The starting design was a 74-residue helical minibinder directed at a BolA family transcriptional regulator.

Starting design: SPPLTIAKIRNLFDRMADRIRAARGPDAAREFRRAANEFIGMLNSVDPDSADARRVLARFMKSESRKYGVKIPQ

Target: MSETRIAAIRQRLTDALEPSYLEVIDESHLHVGHPGAKDGKGHFRVVISSKQFKGLRPIAQHRLVYDAVADLLETDVHALSIEVR

This is the structural model for those sequences.
């Protein structure tokens, strides 16, 4: 279910990055008819801010987010978009 | 393996956008191009062949491939 996957993403990001702001949004409804929605994997958007991003270029900030959820991207999360604030 | 350049990444994004347009139509292709332009912006003053850039590009393309149901261009 999307709520379980949201919780898993939140937990990974919280554990790895100690975010000062974190929003995880199920965007599966924005891609009606998309093949990803049919296999039970969802599309999620992460909006995140963290003190660990200080001094990092945006590409390195995105790397930290992807690394934190890497296992989920192989199993439960079909697509992820990232917005760093 | 051959080094990544901004030009190669833009070419990859152009070919990906063409596949997305063919599979999902012009609105989806525009959505992808917006994300692709943001990616290019993240490479300002960054070596596109760096380990971070290569890793993030691979993750971005895998995610977009799954999002739109299209294969990543060679």
């Amino acid at each position: 279910m999307s709520e379980t996957r949201i919780a898993a993403i939140r937990q990974r990001l919280t554990d790895a990055l100690e975010p000062s702001y974190l929003e995880v949004i199920d965007e599966s409804h924005l891609h009606v008819g998309h093949p990803g929605a049919k296999d039970g994997k969802g599309h999620f958007r992460v909006v995140i801010s963290s003190k660990q991003f200080k001094g990092l270029r945006p590409i390195a900030q995105h790397r930290l987010v992807y690394d934190a959820v890497a296992d989920l991207l192989e199993t439960d999360v079909h697509a992820l978009s990232i917005e760093v604030r | 393996s051959p080094p990544l350049t901004i030009a190669k990444i833009r070419n990859l994004f152009d070919r990906m956008a063409d596949r997305i347009r063919a599979a999902r139509g012009p609105d989806a292709a525009r959505e992808f191009r917006r994300a692709a332009n943001e990616f290019i912006g993240m490479l300002n003053s960054v070596d596109p062949d760096s380990a971070d850039a290569r890793r993030v590009l691979a993750r971005f393309m895998k995610s977009e491939s799954r999002k739109y149901g299209v294969k990543i261009p060679q």

The binder's second helix and the following loop set Phe39, Met42, Leu43 and Val46 around target Ile59. Its third helix laid Val56 against target Ile59, His62, Arg63 and Tyr66, amid salt bridges, and carried Lys67 to target His31, His43 and Ala79. All structures and binding effects described here were computed, not measured.

## Mutant 1: D52E and K67Y

Introduced into the starting design, D52E and K67Y were a major setback for predicted binding. Binder Asp52 had formed a salt bridge with target Arg63, and Lys67 had rested against target His31, His43 and Ala79. The mutant could not be placed reliably, so neither substitution could be singled out.

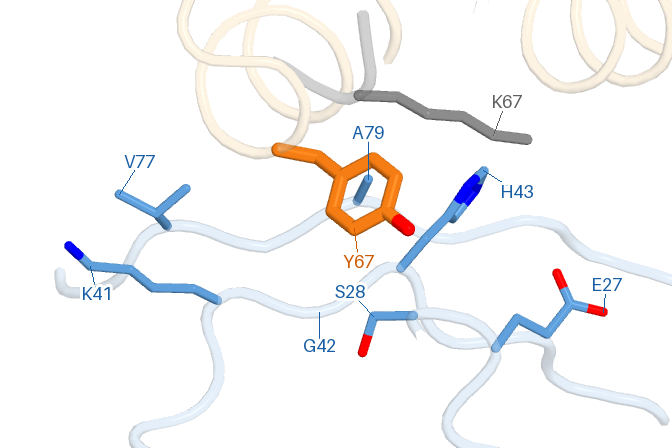
K67Y, with the old side chain gray, the new one orange, and target residues including His43 and Ala79 blue. Each close-up shows one of several predicted models, with close polar atoms joined by dashes; the text follows the consensus of the predictions, so the two can differ.

## Mutant 2: E31R and L43K

The E31R/L43K form was predicted to grip the target far less tightly. Binder Glu31 had only grazed target His31, whereas Leu43 had packed against target Ile59. No dependable complex emerged, but a charge beside that hydrophobic isoleucine was a plausible liability.

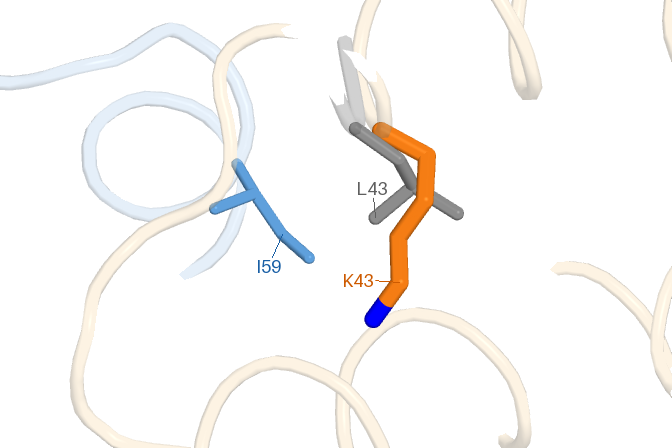
L43K beside target Ile59.

## Mutant 3: V56P and K67G

Calculations indicated that V56P with K67G strongly disfavored complex formation. Both removed side chains that had packed against the target, and the binder's placement became uncertain. Proline breaks helical hydrogen bonding and glycine loosens the backbone, so the third helix itself may have suffered.

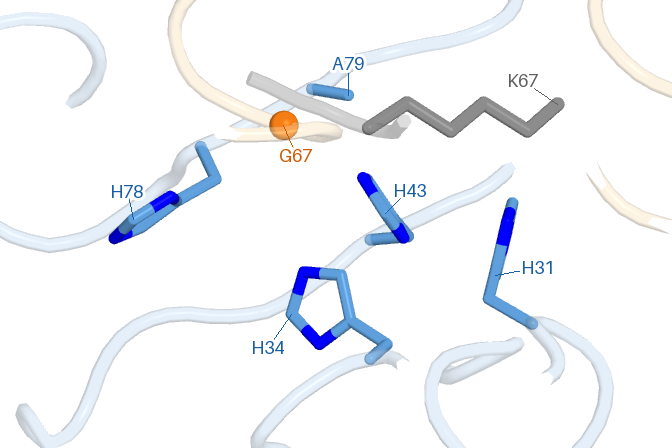
K67G near target His31, His43 and Ala79.

## Mutant 4: M42L and D52E

With M42L and D52E, the binder was expected to bind much more avidly. Its Leu42 kept methionine's contacts with target Pro58, Ile59 and His62, using a less flexible side chain. The longer Glu52 lost the salt bridge to target Arg63 but lay against both that residue and Ala60. Either change could have improved the fit, and this mutant became the incumbent, the design to build on and beat.

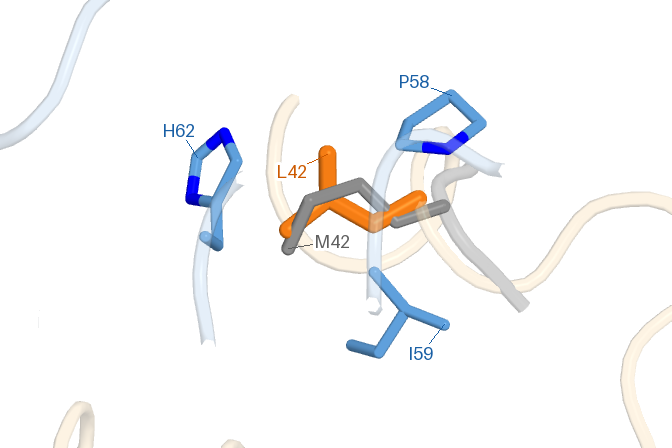
M42L with target Pro58, Ile59 and His62.

## Mutant 5: R24V and V46M

Under R24V and V46M, the modelled interface became much weaker. Binder Val24 still met target His34, Met46 reached target Arg57 as well as Ile59, and Glu52 gained a hydrogen bond to the backbone of target Ala60. These contacts did not explain the loss.

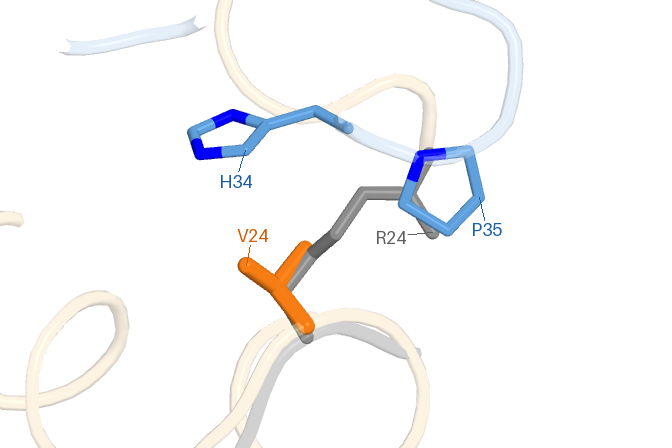
R24V beside target His34 and Pro35.

## Mutant 6: K62R and K67S

In the K62R/K67S mutant, the predicted interaction was greatly weakened. Binder Arg62 turned a glancing contact with target Glu74 into a salt bridge. However, the short Ser67 only brushed target His43 and Ala79, and binder Phe39 left target Ile59. The lost packing apparently outweighed the new charge pair.

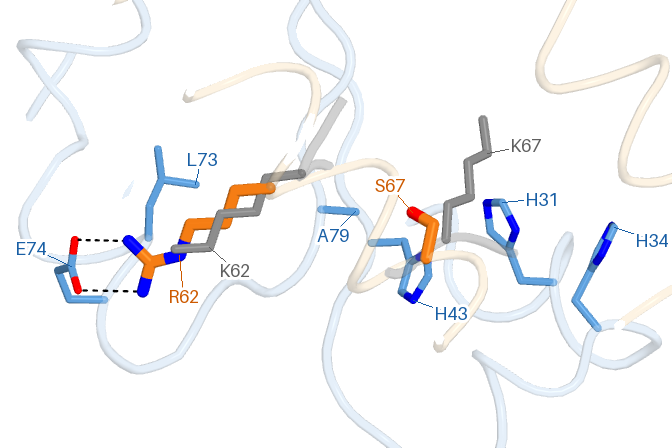
K67S and K62R with target His31, His43, Glu74 and Ala79.

## Mutant 7: R66N and K67F

Introduced together, R66N and K67F set computed binding far back. Binder Arg66 had hydrogen-bonded with target Leu73 and His78, and no trustworthy arrangement showed what replaced those bonds. As in mutant 1, a rigid ring at binder position 67 may have fitted poorly among the target's histidines.

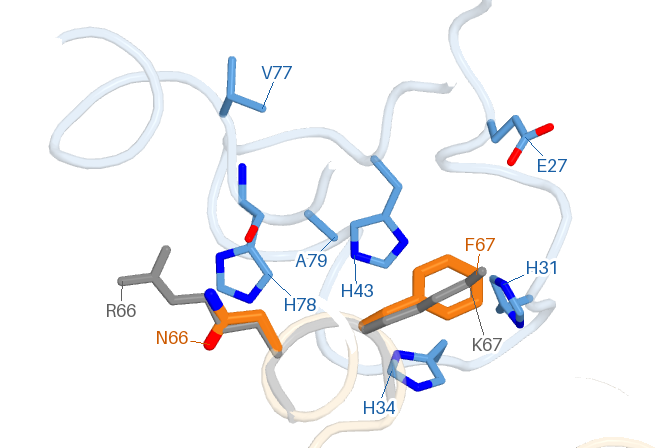
K67F and R66N laid onto the earlier design's pose, near target His31, His43 and His78.

## Mutant 8: S45G and R66N

The S45G/R66N form was predicted to hold the target more tightly. Binder Gly45 kept the hydrogen bond to target Arg57, which needed only its backbone. Asn66 gave up target Leu73 but lay against His78 and bonded to its backbone, suggesting that a short polar group sufficed there. Both substitutions entered the incumbent, and suspicion for mutant 7 shifted further toward K67F.

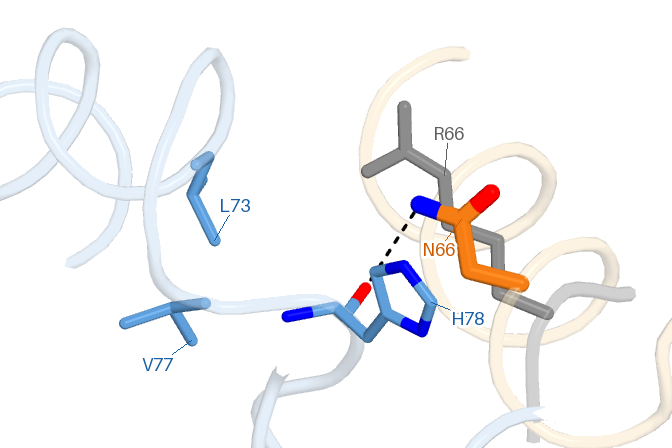
R66N with target Leu73, Val77 and His78.

## Mutant 9: S63F and K67H

By calculation, S63F with K67H heavily disfavored association. Binder Ser63 had hydrogen-bonded to the backbone of target Leu80, and a phenyl ring may have been too bulky so near the target's strand. With another ring replacing binder Lys67 and no credible placement, the cause stayed unresolved.

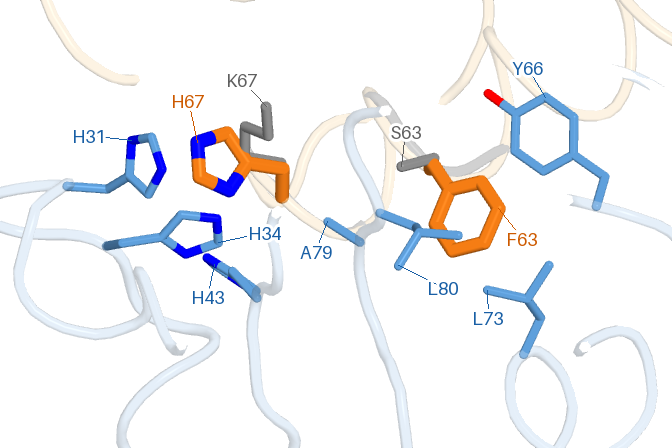
K67H and S63F laid onto the earlier design's pose, near target His43, Ala79 and Leu80.

## Mutant 10: V46R and F60Y

With V46R and F60Y, the binder was expected to bind far less avidly. Its Val46 had leaned on target Ile59 and its Phe60 had skimmed target Tyr66, but neither replacement held a lasting contact. The binder shifted and its Gly45 lost the bond to target Arg57, perhaps because arginine could not fill valine's compact hydrophobic role.

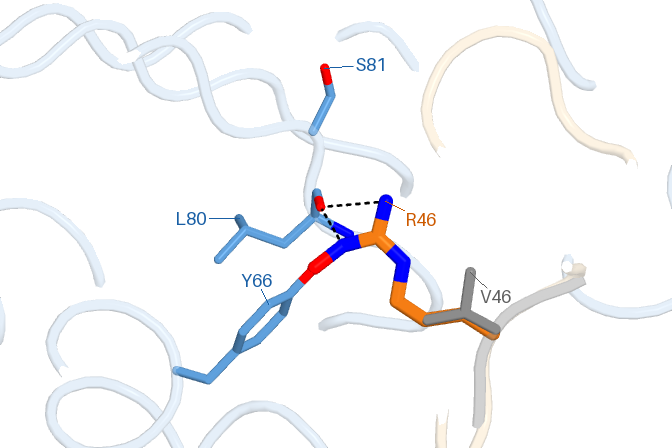
V46R, with the old binder laid onto the new pose, and target Tyr66, Leu80 and Ser81.

## Mutant 11: R55Y and K67L

Under R55Y and K67L, the modelled interface became neither clearly stronger nor weaker. Binder Tyr55 stayed against target Arg63 and hydrogen-bonded to Asp67. Binder Leu67 kept target His43 and Ala79 and bonded through its backbone to His34, suggesting that lysine's charge was dispensable. Other contacts appeared, including a salt bridge from binder Lys62 to target Asp76, while binder Asn66 lost its packing against target His78. The incumbent stayed.

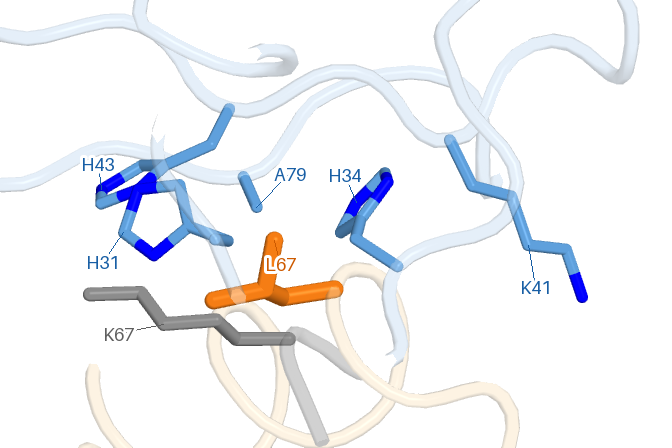
K67L with target His34, His43 and Ala79.

## Mutant 12: E31D and F39L

In the E31D/F39L mutant, the computed interaction was sharply weakened. Binder Asp31 lost a faint contact with target His31, and Val56 parted from target Tyr66. Neither the incumbent's Phe39 nor the new leucine consistently touched the target, so the ring may have helped by supporting the binder's own fold.

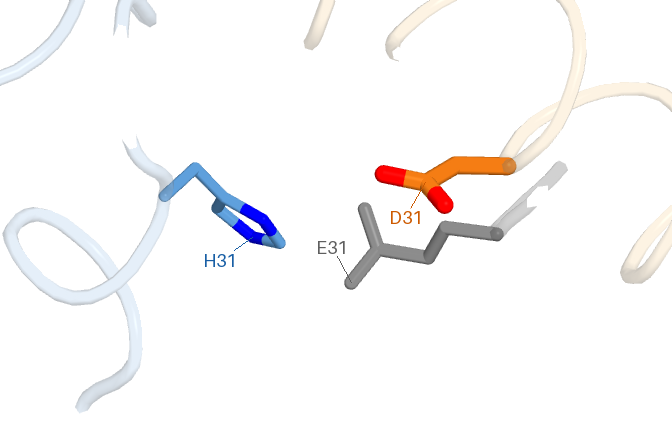
E31D beside target His31.

## Mutant 13: S63G and Y68H

Introduced into the incumbent, S63G and Y68H were roughly neutral for predicted binding and were not kept. Binder Gly63 lost the hydrogen bond to target Leu80, while position 68 made no persistent contact with either side chain. That bond therefore seemed inessential.

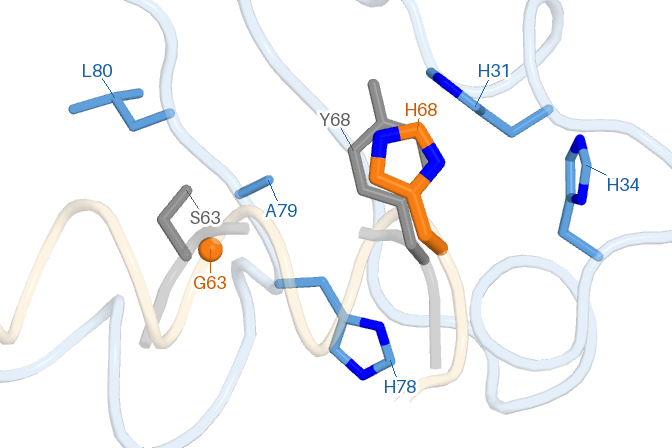
S63G and Y68H with target His31, His78, Ala79 and Leu80.

## Mutant 14: L42H and M61A

The L42H/M61A form gripped the target more tightly in the predictions. Binder His42 kept target Pro58 and His62 but released Ile59, which binder Leu43 now engaged again. Binder position 61 had no stable target contact before or after. Repacking around the isoleucine may have helped, though an indirect effect of M61A was also possible. Both were carried forward.

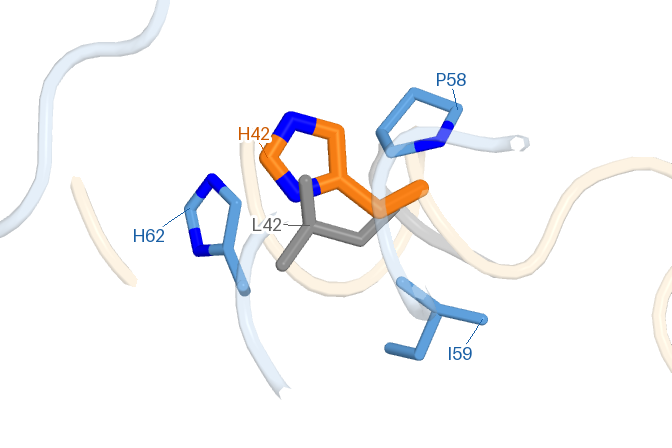
L42H with target Pro58, Ile59 and His62.

## Mutant 15: S63R and Y68Q

Calculations indicated that S63R with Y68Q worked strongly against complex formation. In the new incumbent, Ser63 bonded to target Leu80 and Tyr68 rested on target His31. The mutant found no convincing position, possibly through crowding by arginine or loss of the tyrosine ring.

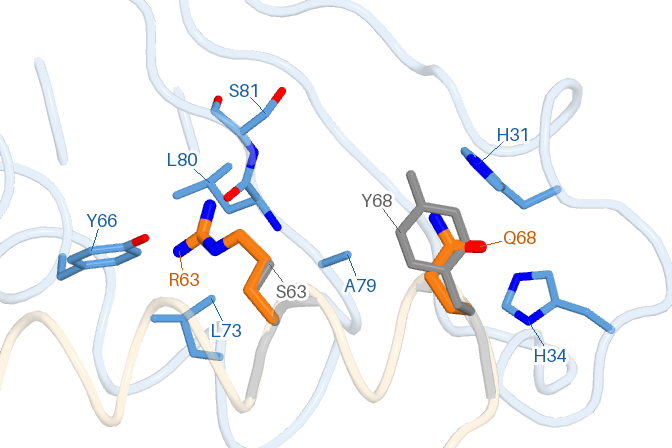
S63R and Y68Q laid onto the earlier design's pose, near target His31, Ala79 and Leu80.

## Mutant 16: A53F and S63F

With A53F and S63F, much less avid binding was expected. Rings replaced binder Ala53, at the fringe of target Ile59, and Ser63, beside target Leu80, leaving the binding mode undefined. Since glycine had been tolerated at position 63, excess bulk seemed a likelier problem than the missing hydroxyl, although A53F could have contributed.

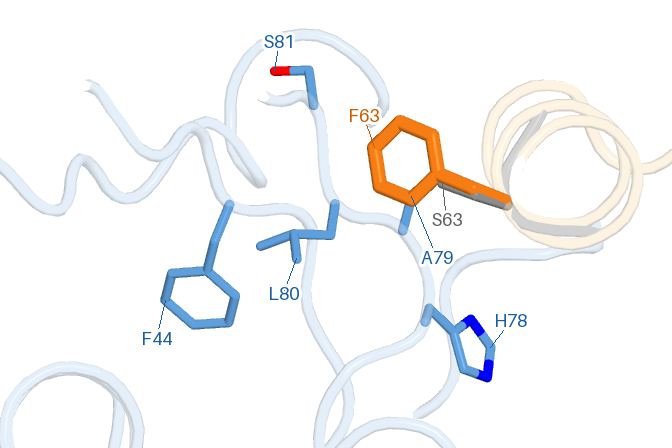
S63F laid onto the earlier design's pose, near target Phe44, Ala79 and Leu80.

## Mutant 17: R24Q and G41A

Under R24Q and G41A, the modelled interface was about as strong as before, and the incumbent stayed. Binder Gln24 preserved the contact with target His34, and position 41 still had no regular target partner. Arginine thus seemed unnecessary at 24, hinting that mutant 5 had suffered from V46M or from valine in particular.

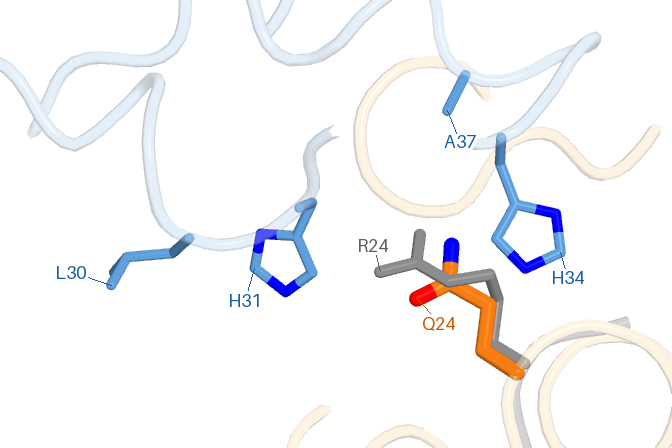
R24Q with target Leu30, His31, His34 and Ala37.

## What the predictions favored

Mutant 14 was the best overall, with predicted binding far better than the start. It carried M42H, S45G, D52E, M61A and R66N.

Final design: SPPLTIAKIRNLFDRMADRIRAARGPDAAREFRRAANEFIGHLNGVDPDSAEARRVLARFAKSESNKYGVKIPQ

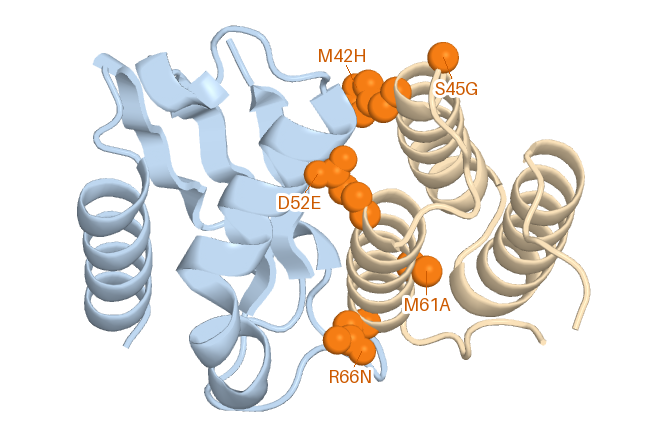
The final complex, with the target pale blue, the binder pale orange and side chains that differ from the start as orange spheres.

Because substitutions came in pairs, preferences at single positions remained inferences. The predictions favored hydrophobic cover for target Ile59 from binder Phe39, Leu43, Val46 and Val56, with His42 against target Pro58 and His62. The binder's backbone at 44 and 45 held target Arg57. Along the third helix, complementary charges paired binder Glu52, Arg55 and Arg59 with target Arg63, Asp67 and Glu74, respectively. Farther along, the binder fared best with a small residue at 63, a short polar asparagine at 66 facing target His78, and an aliphatic stretch at 67, from lysine or leucine, against target Ala79.

The predictions argued against positive charges at binder positions 43 and 46, proline at 56, bulk at 63, and either rings or very short side chains at 67.